Fitting an antibody Fv to the antitoxin HicB

The surface this antibody covers on the bacterial antitoxin HicB combines strands, loops and an adjoining helical stretch. Glutamates are scattered across it, alongside exposed aromatic and aliphatic side chains.

Target sequence: MKSSAKLNLTAVYEPAPEGGFTCAFEEFPEVFSEGETVEEAEANLLDALRLVLDYHRDEARKRKPAPGSVRHRIELAPA

Starting Fv: VH: QVQLVQSGAEVKKPGASVKVSCKASGYTYRNLKMHWVRQAPGQGLEWMGYIKLYTGNTKYHQNFKDRVTMTRDTSISTAYMELSRLRSDDTAVYYCARNDPFLHPPLIIHYWGQGTTVTVSS VL: DIVMSQSPSSLSASVGDRVTITCKSSQSIYISLISKNGLAWYQQKPGKSPKLLIYWASNLYSGVPDRFSGSGSGTDFTLTISSLQPEDFATYYCQQHYDGYTFGQGTKLEIK

Every structure here, and every gain, loss or tie, comes from computation rather than measurement. Antibody residues are marked HC (heavy chain) or LC (light chain) and numbered sequentially along each chain; unmarked residues belong to HicB. Each variant is built on, and compared with, the best design so far, called the reference.

1. HC F102Y adds a hydroxyl to a CDR-H3 ring that rests against Leu51 and Tyr55 on the target helix. The predicted effect is neutral, and the mutation is not kept. The tyrosine retains both contacts, so its hydroxyl appears to add little.

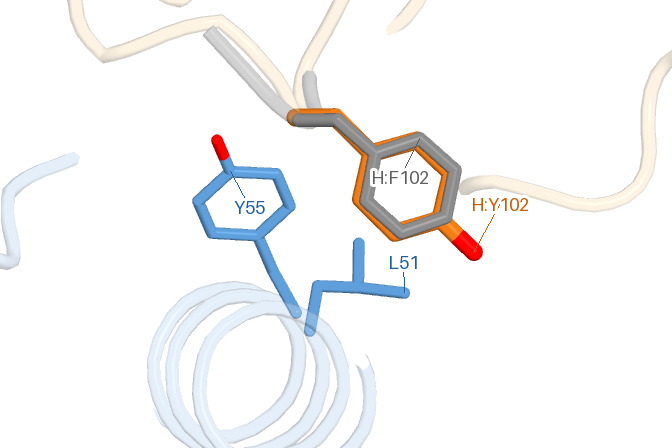
HC F102Y beside Leu51 and Tyr55, with the old side chain in gray, the new one in orange and target residues in blue. Throughout, dashed lines are the polar contacts of just the one model drawn; the text goes by what most predictions agree on, which may be fewer bonds.

2. HC Y27F/Y29N/P101N is combined with LC Y98A. HC Tyr29 and HC Pro101 lie against Leu51, LC Tyr98 meets Pro17, and HC Tyr27 has no consistent partner. The variant ranks lower and is dropped. Its placement on HicB is uncertain, but trading nonpolar packing for polar or smaller side chains is a plausible cost.

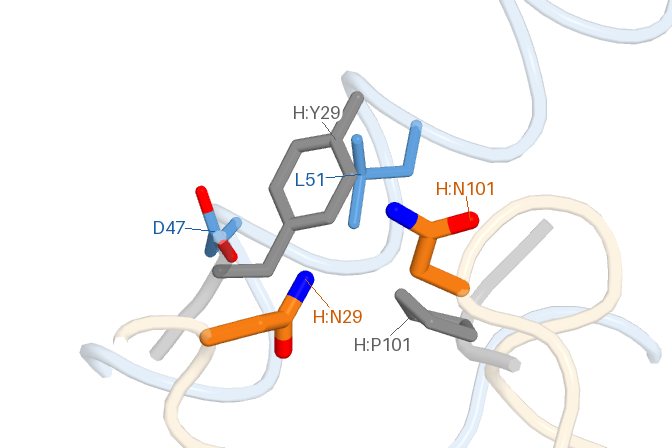
HC Y29N/P101N near Asp47 and Leu51.

3. HC K33A/K52H/H104S/P106F alters all three heavy-chain CDRs. HC Lys33 forms a salt bridge with Glu34, and HC Lys52 with Glu34, Glu36 and Glu40. HC His104 grazes Glu30, Val52 and His56, while HC Pro106 sits on Phe32. The calculation strongly disfavors the set. No reliable pose emerges, though removing positive charge opposite clustered glutamates is a likely contributor.

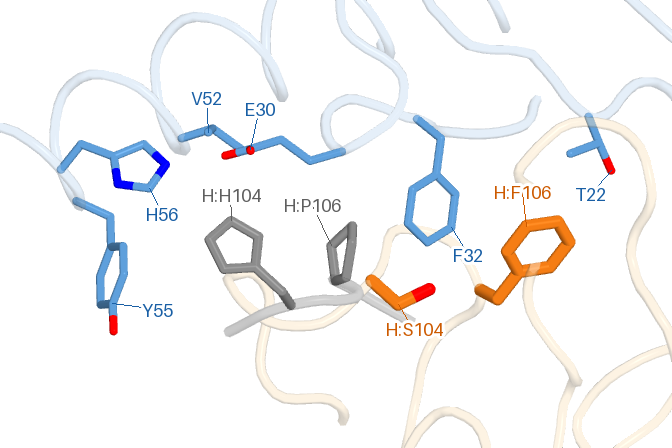
HC H104S/P106F overlaid on the reference pose, near Glu30, Phe32, Val52 and His56.

4. HC R30V/Y50H/K52E/P106E again replaces HC Lys52 and HC Pro106, along with HC Arg30, which touches Asn44 and Asp47, and HC Tyr50, which brushes Glu18. It ranks far lower. The complex cannot be modelled with confidence; the added glutamates may be repelled by the acidic surface.

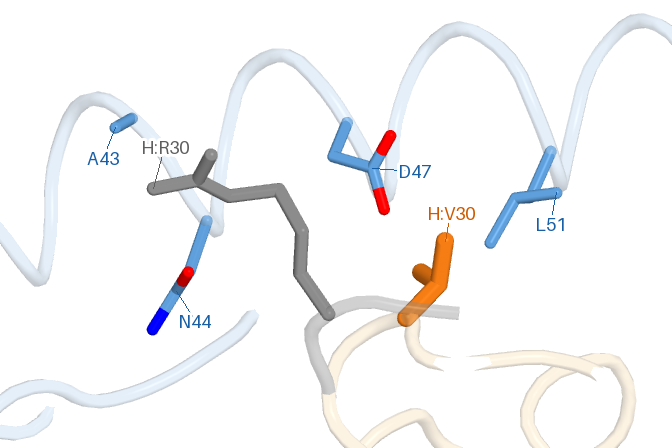
HC R30V overlaid on the reference pose, near Ala43, Asn44, Asp47 and Leu51.

5. LC I31Y replaces a CDR-L1 isoleucine that makes no lasting contact. The mutation is predicted to stabilize the complex, and this variant becomes the reference. LC Tyr31 reaches Phe32, and nearby LC Ile34 picks up Pro29. The larger ring probably helps enclose the exposed phenylalanine.

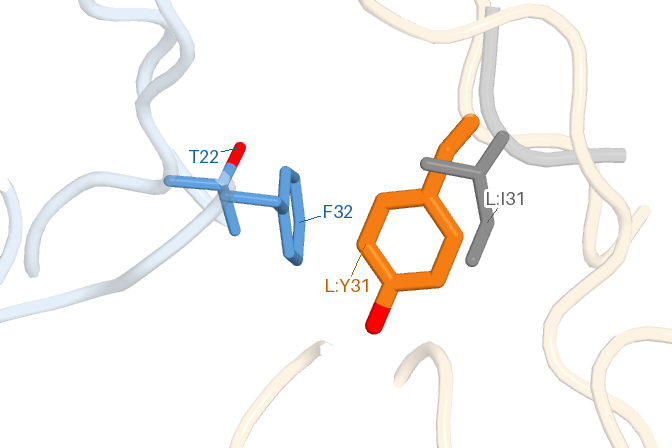
LC I31Y with Thr22 and Phe32.

6. HC P105R puts arginine in place of a CDR-H3 proline lying on Phe32. The ranking hardly moves, so proline stays. The arginine finds no steady partner, but HC Leu103 gains contact with Val52 and Tyr55, which may compensate.

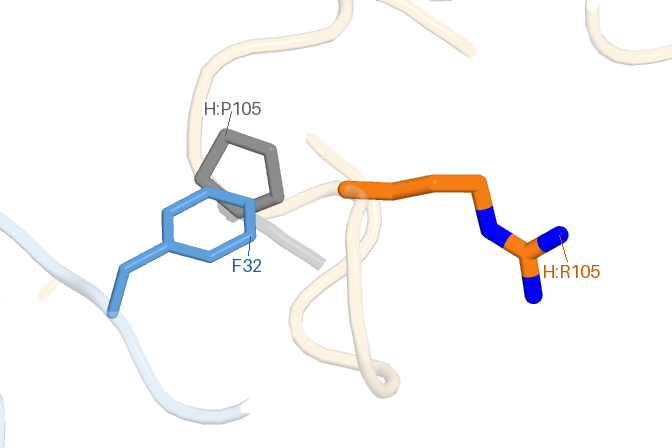
HC P105R beside Phe32.

7. HC R30D/P106D comes with LC I34L/Y98W. In the reference, HC Arg30 forms a salt bridge with Asp47, HC Pro106 skims Phe32 and Ser33, LC Ile34 covers Pro29 and Phe32, and LC Tyr98 meets Pro17. The predicted effect is strongly negative. Without a trustworthy pose the cause stays open, although an aspartate facing Asp47 would turn attraction into repulsion.

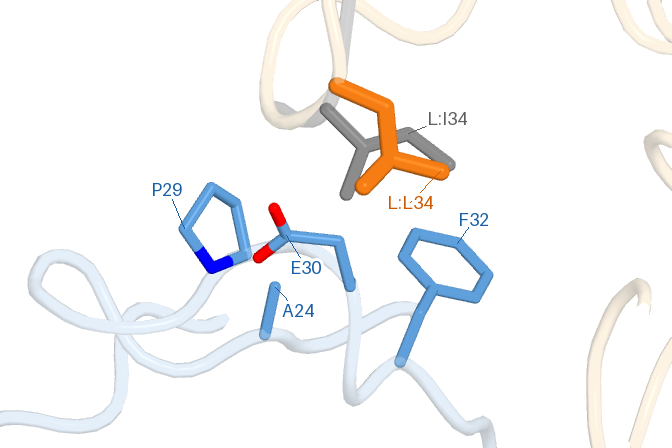
LC I34L among Ala24, Pro29, Glu30 and Phe32.

8. LC Y31D swaps the tyrosine on Phe32 for a short, acidic side chain. This is predicted to destabilize the complex. The aspartate only grazes Thr22, and LC Ile34 loses Pro29. LC Lys36 moves against Phe32, but apparently cannot stand in for the aromatic ring.

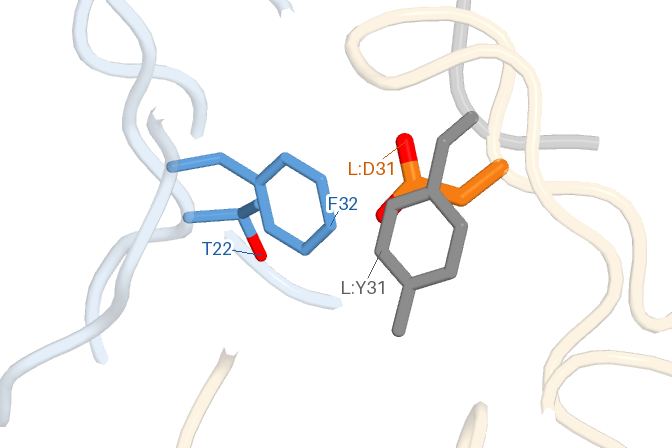
LC Y31D with Thr22 and Phe32.

9. HC Y29W/R30Y/F102H changes residues touching Leu51, Asp47 and Tyr55, respectively, while LC L33I alters a leucine nestled against Val12, Glu14, Cys23 and Ala24. The calculation disfavors the combination. HC Trp29 leaves Leu51, HC Tyr30 touches Asp47 without a salt bridge, and HC His102 merely brushes Leu51. LC Ile33 shifts toward Thr22 and Phe32, and HC Lys52 loses Glu34. Any of these changes could contribute.

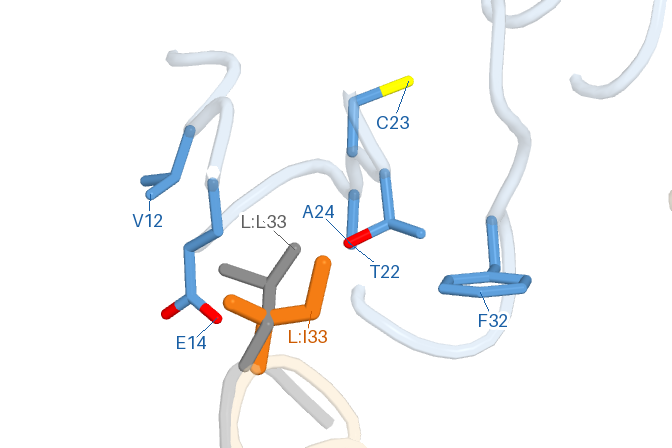
LC L33I among Val12, Glu14, Thr22, Cys23, Ala24 and Phe32.

10. HC F102S removes the ring that leans on Tyr55. The variant ranks about level with the reference, which is retained. Serine makes no persistent contact, suggesting that packing at this position contributes little.

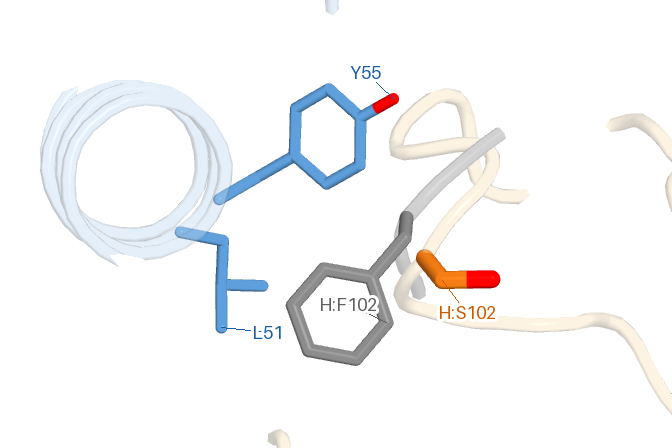
HC F102S near Leu51 and Tyr55.

11. HC N57R/F102I/L107F is paired with LC Y61E. HC Phe102 contacts Tyr55, HC Leu107 lightly touches Phe32 and Glu34, and neither HC Asn57 nor LC Tyr61 has a regular partner. The calculation favors this variant, and all four mutations enter the reference. HC Arg57, in CDR-H2, forms a salt bridge with Glu36, HC Phe107 settles against Phe32 and Glu34, and HC Ile102 keeps Tyr55. LC Glu61 stays unengaged. The new charge pair is an appealing explanation, but it is not tested alone.

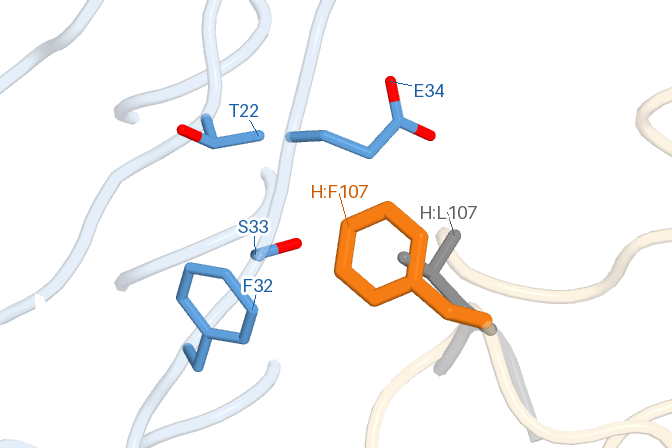
HC L107F with Thr22, Phe32, Ser33 and Glu34.

12. HC H104M changes a CDR-H3 histidine that now has no stable contact with HicB. Predicted stability is essentially unchanged, and histidine remains. Methionine finds no partner either, which probably explains the indifference.

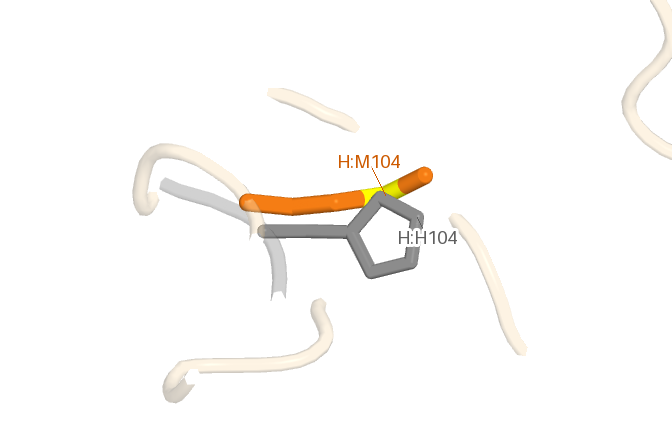
HC H104M, with no target residue close enough to draw.

13. HC F107L restores leucine where phenylalanine lies against Phe32 and Glu34. The result is roughly a tie, so the reference keeps phenylalanine. Leucine still covers Phe32, and HC Pro105 regains its contact there. The ring therefore seems unlikely to be the main source of the gain in variant 11.

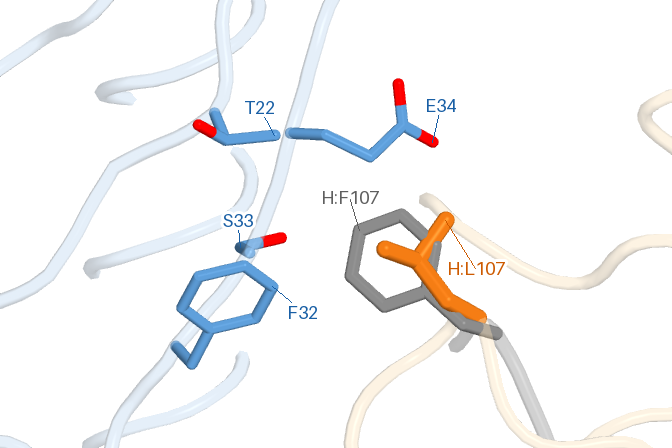
HC F107L with Thr22, Phe32, Ser33 and Glu34.

14. HC Y29L shortens the CDR-H1 side chain resting on Leu51. The calculation shows no clear preference, and tyrosine stays. Leucine loses the contact, suggesting it is dispensable. LC Tyr31 also trades Phe32 for Thr22, so that particular ring pairing may not be essential either.

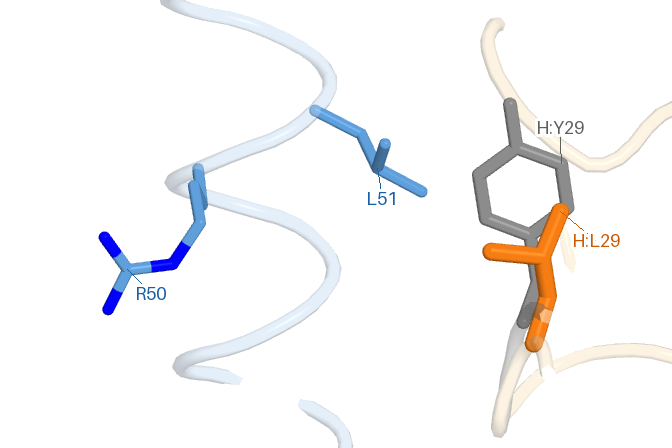
HC Y29L near Arg50 and Leu51.

15. HC P106K replaces a CDR-H3 proline that now sits against Ser33. The predicted effect is negative. The lysine touches Glu34 without forming a salt bridge, while HC Arg30 loses Asp47, HC Asn31 loses its hydrogen bond to the Asn44 backbone, and LC Tyr31 leaves Phe32. Proline may hold the loop in a shape that matters more than an extra charge.

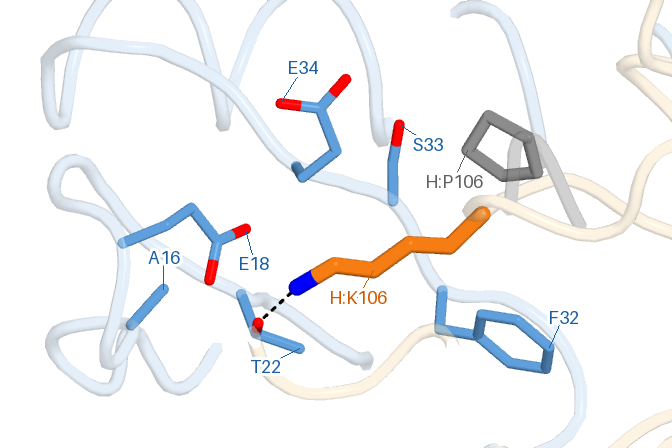
HC P106K near Glu18, Phe32, Ser33 and Glu34.

16. LC H97N alters a CDR-L3 histidine with no sustained target contact. It ranks higher and becomes the reference. Asparagine only brushes Glu18, too little to explain the result. The effect may be indirect, since LC Ser32 gains a hydrogen bond to Glu14, HC Pro105 returns to Phe32, and HC Phe107 reaches Ser33.

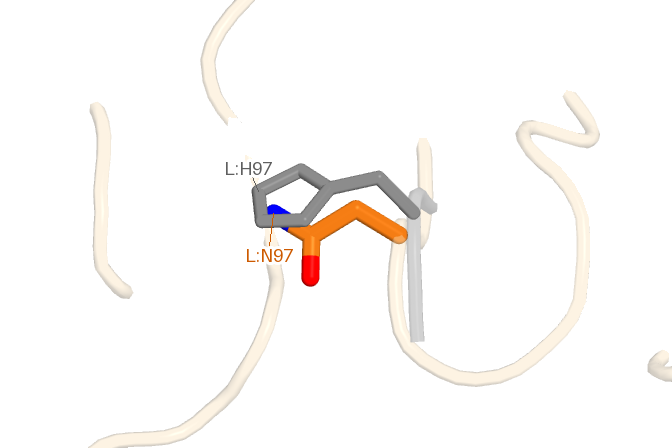
LC H97N, with no target residue close enough to draw.

Variant 16 is the best design overall, carrying HC N57R/F102I/L107F and LC I31Y/Y61E/H97N. It ranks far above the starting Fv, although its interface is predicted with only moderate confidence.

Final Fv: VH: QVQLVQSGAEVKKPGASVKVSCKASGYTYRNLKMHWVRQAPGQGLEWMGYIKLYTGRTKYHQNFKDRVTMTRDTSISTAYMELSRLRSDDTAVYYCARNDPILHPPFIIHYWGQGTTVTVSS VL: DIVMSQSPSSLSASVGDRVTITCKSSQSIYYSLISKNGLAWYQQKPGKSPKLLIYWASNLESGVPDRFSGSGSGTDFTLTISSLQPEDFATYYCQQNYDGYTFGQGTKLEIK

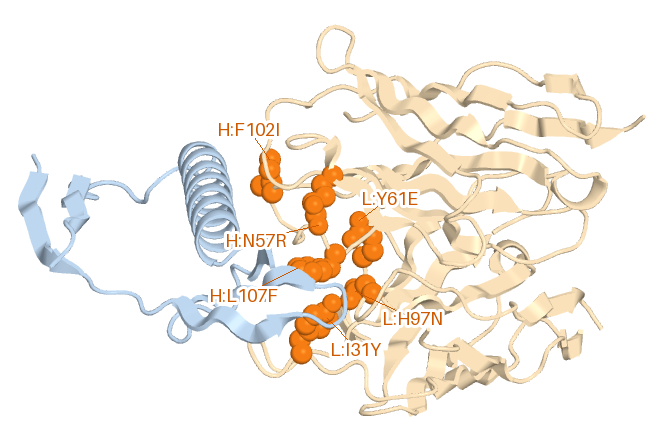
The final complex, with HicB in pale blue, the Fv in pale orange and side chains that differ from the start as orange spheres.

Against HicB, the predictions favor a nonpolar enclosure around Phe32, built from LC Tyr31, LC Leu33, LC Ile34, LC Trp56, HC Pro105 and HC Phe107. Tyrosine outranks isoleucine and aspartate at LC 31, whereas leucine and phenylalanine serve about equally at HC 107. The favored designs also meet Glu34 and Glu36 with positive charge from HC Lys33, HC Lys52 and HC Arg57, though none of these is tested singly. HC Arg30 and HC Asn31 supply hydrogen bonds to Asn44. Proline at HC 106 and asparagine at LC 97 are preferred, perhaps for loop shape, while HC 29, HC 102, HC 104 and HC 105 tolerate the single substitutions tried. The calculations argue against replacing HC Pro106, and against combinations that strip away the basic residues or point new acidic ones at this already acidic surface.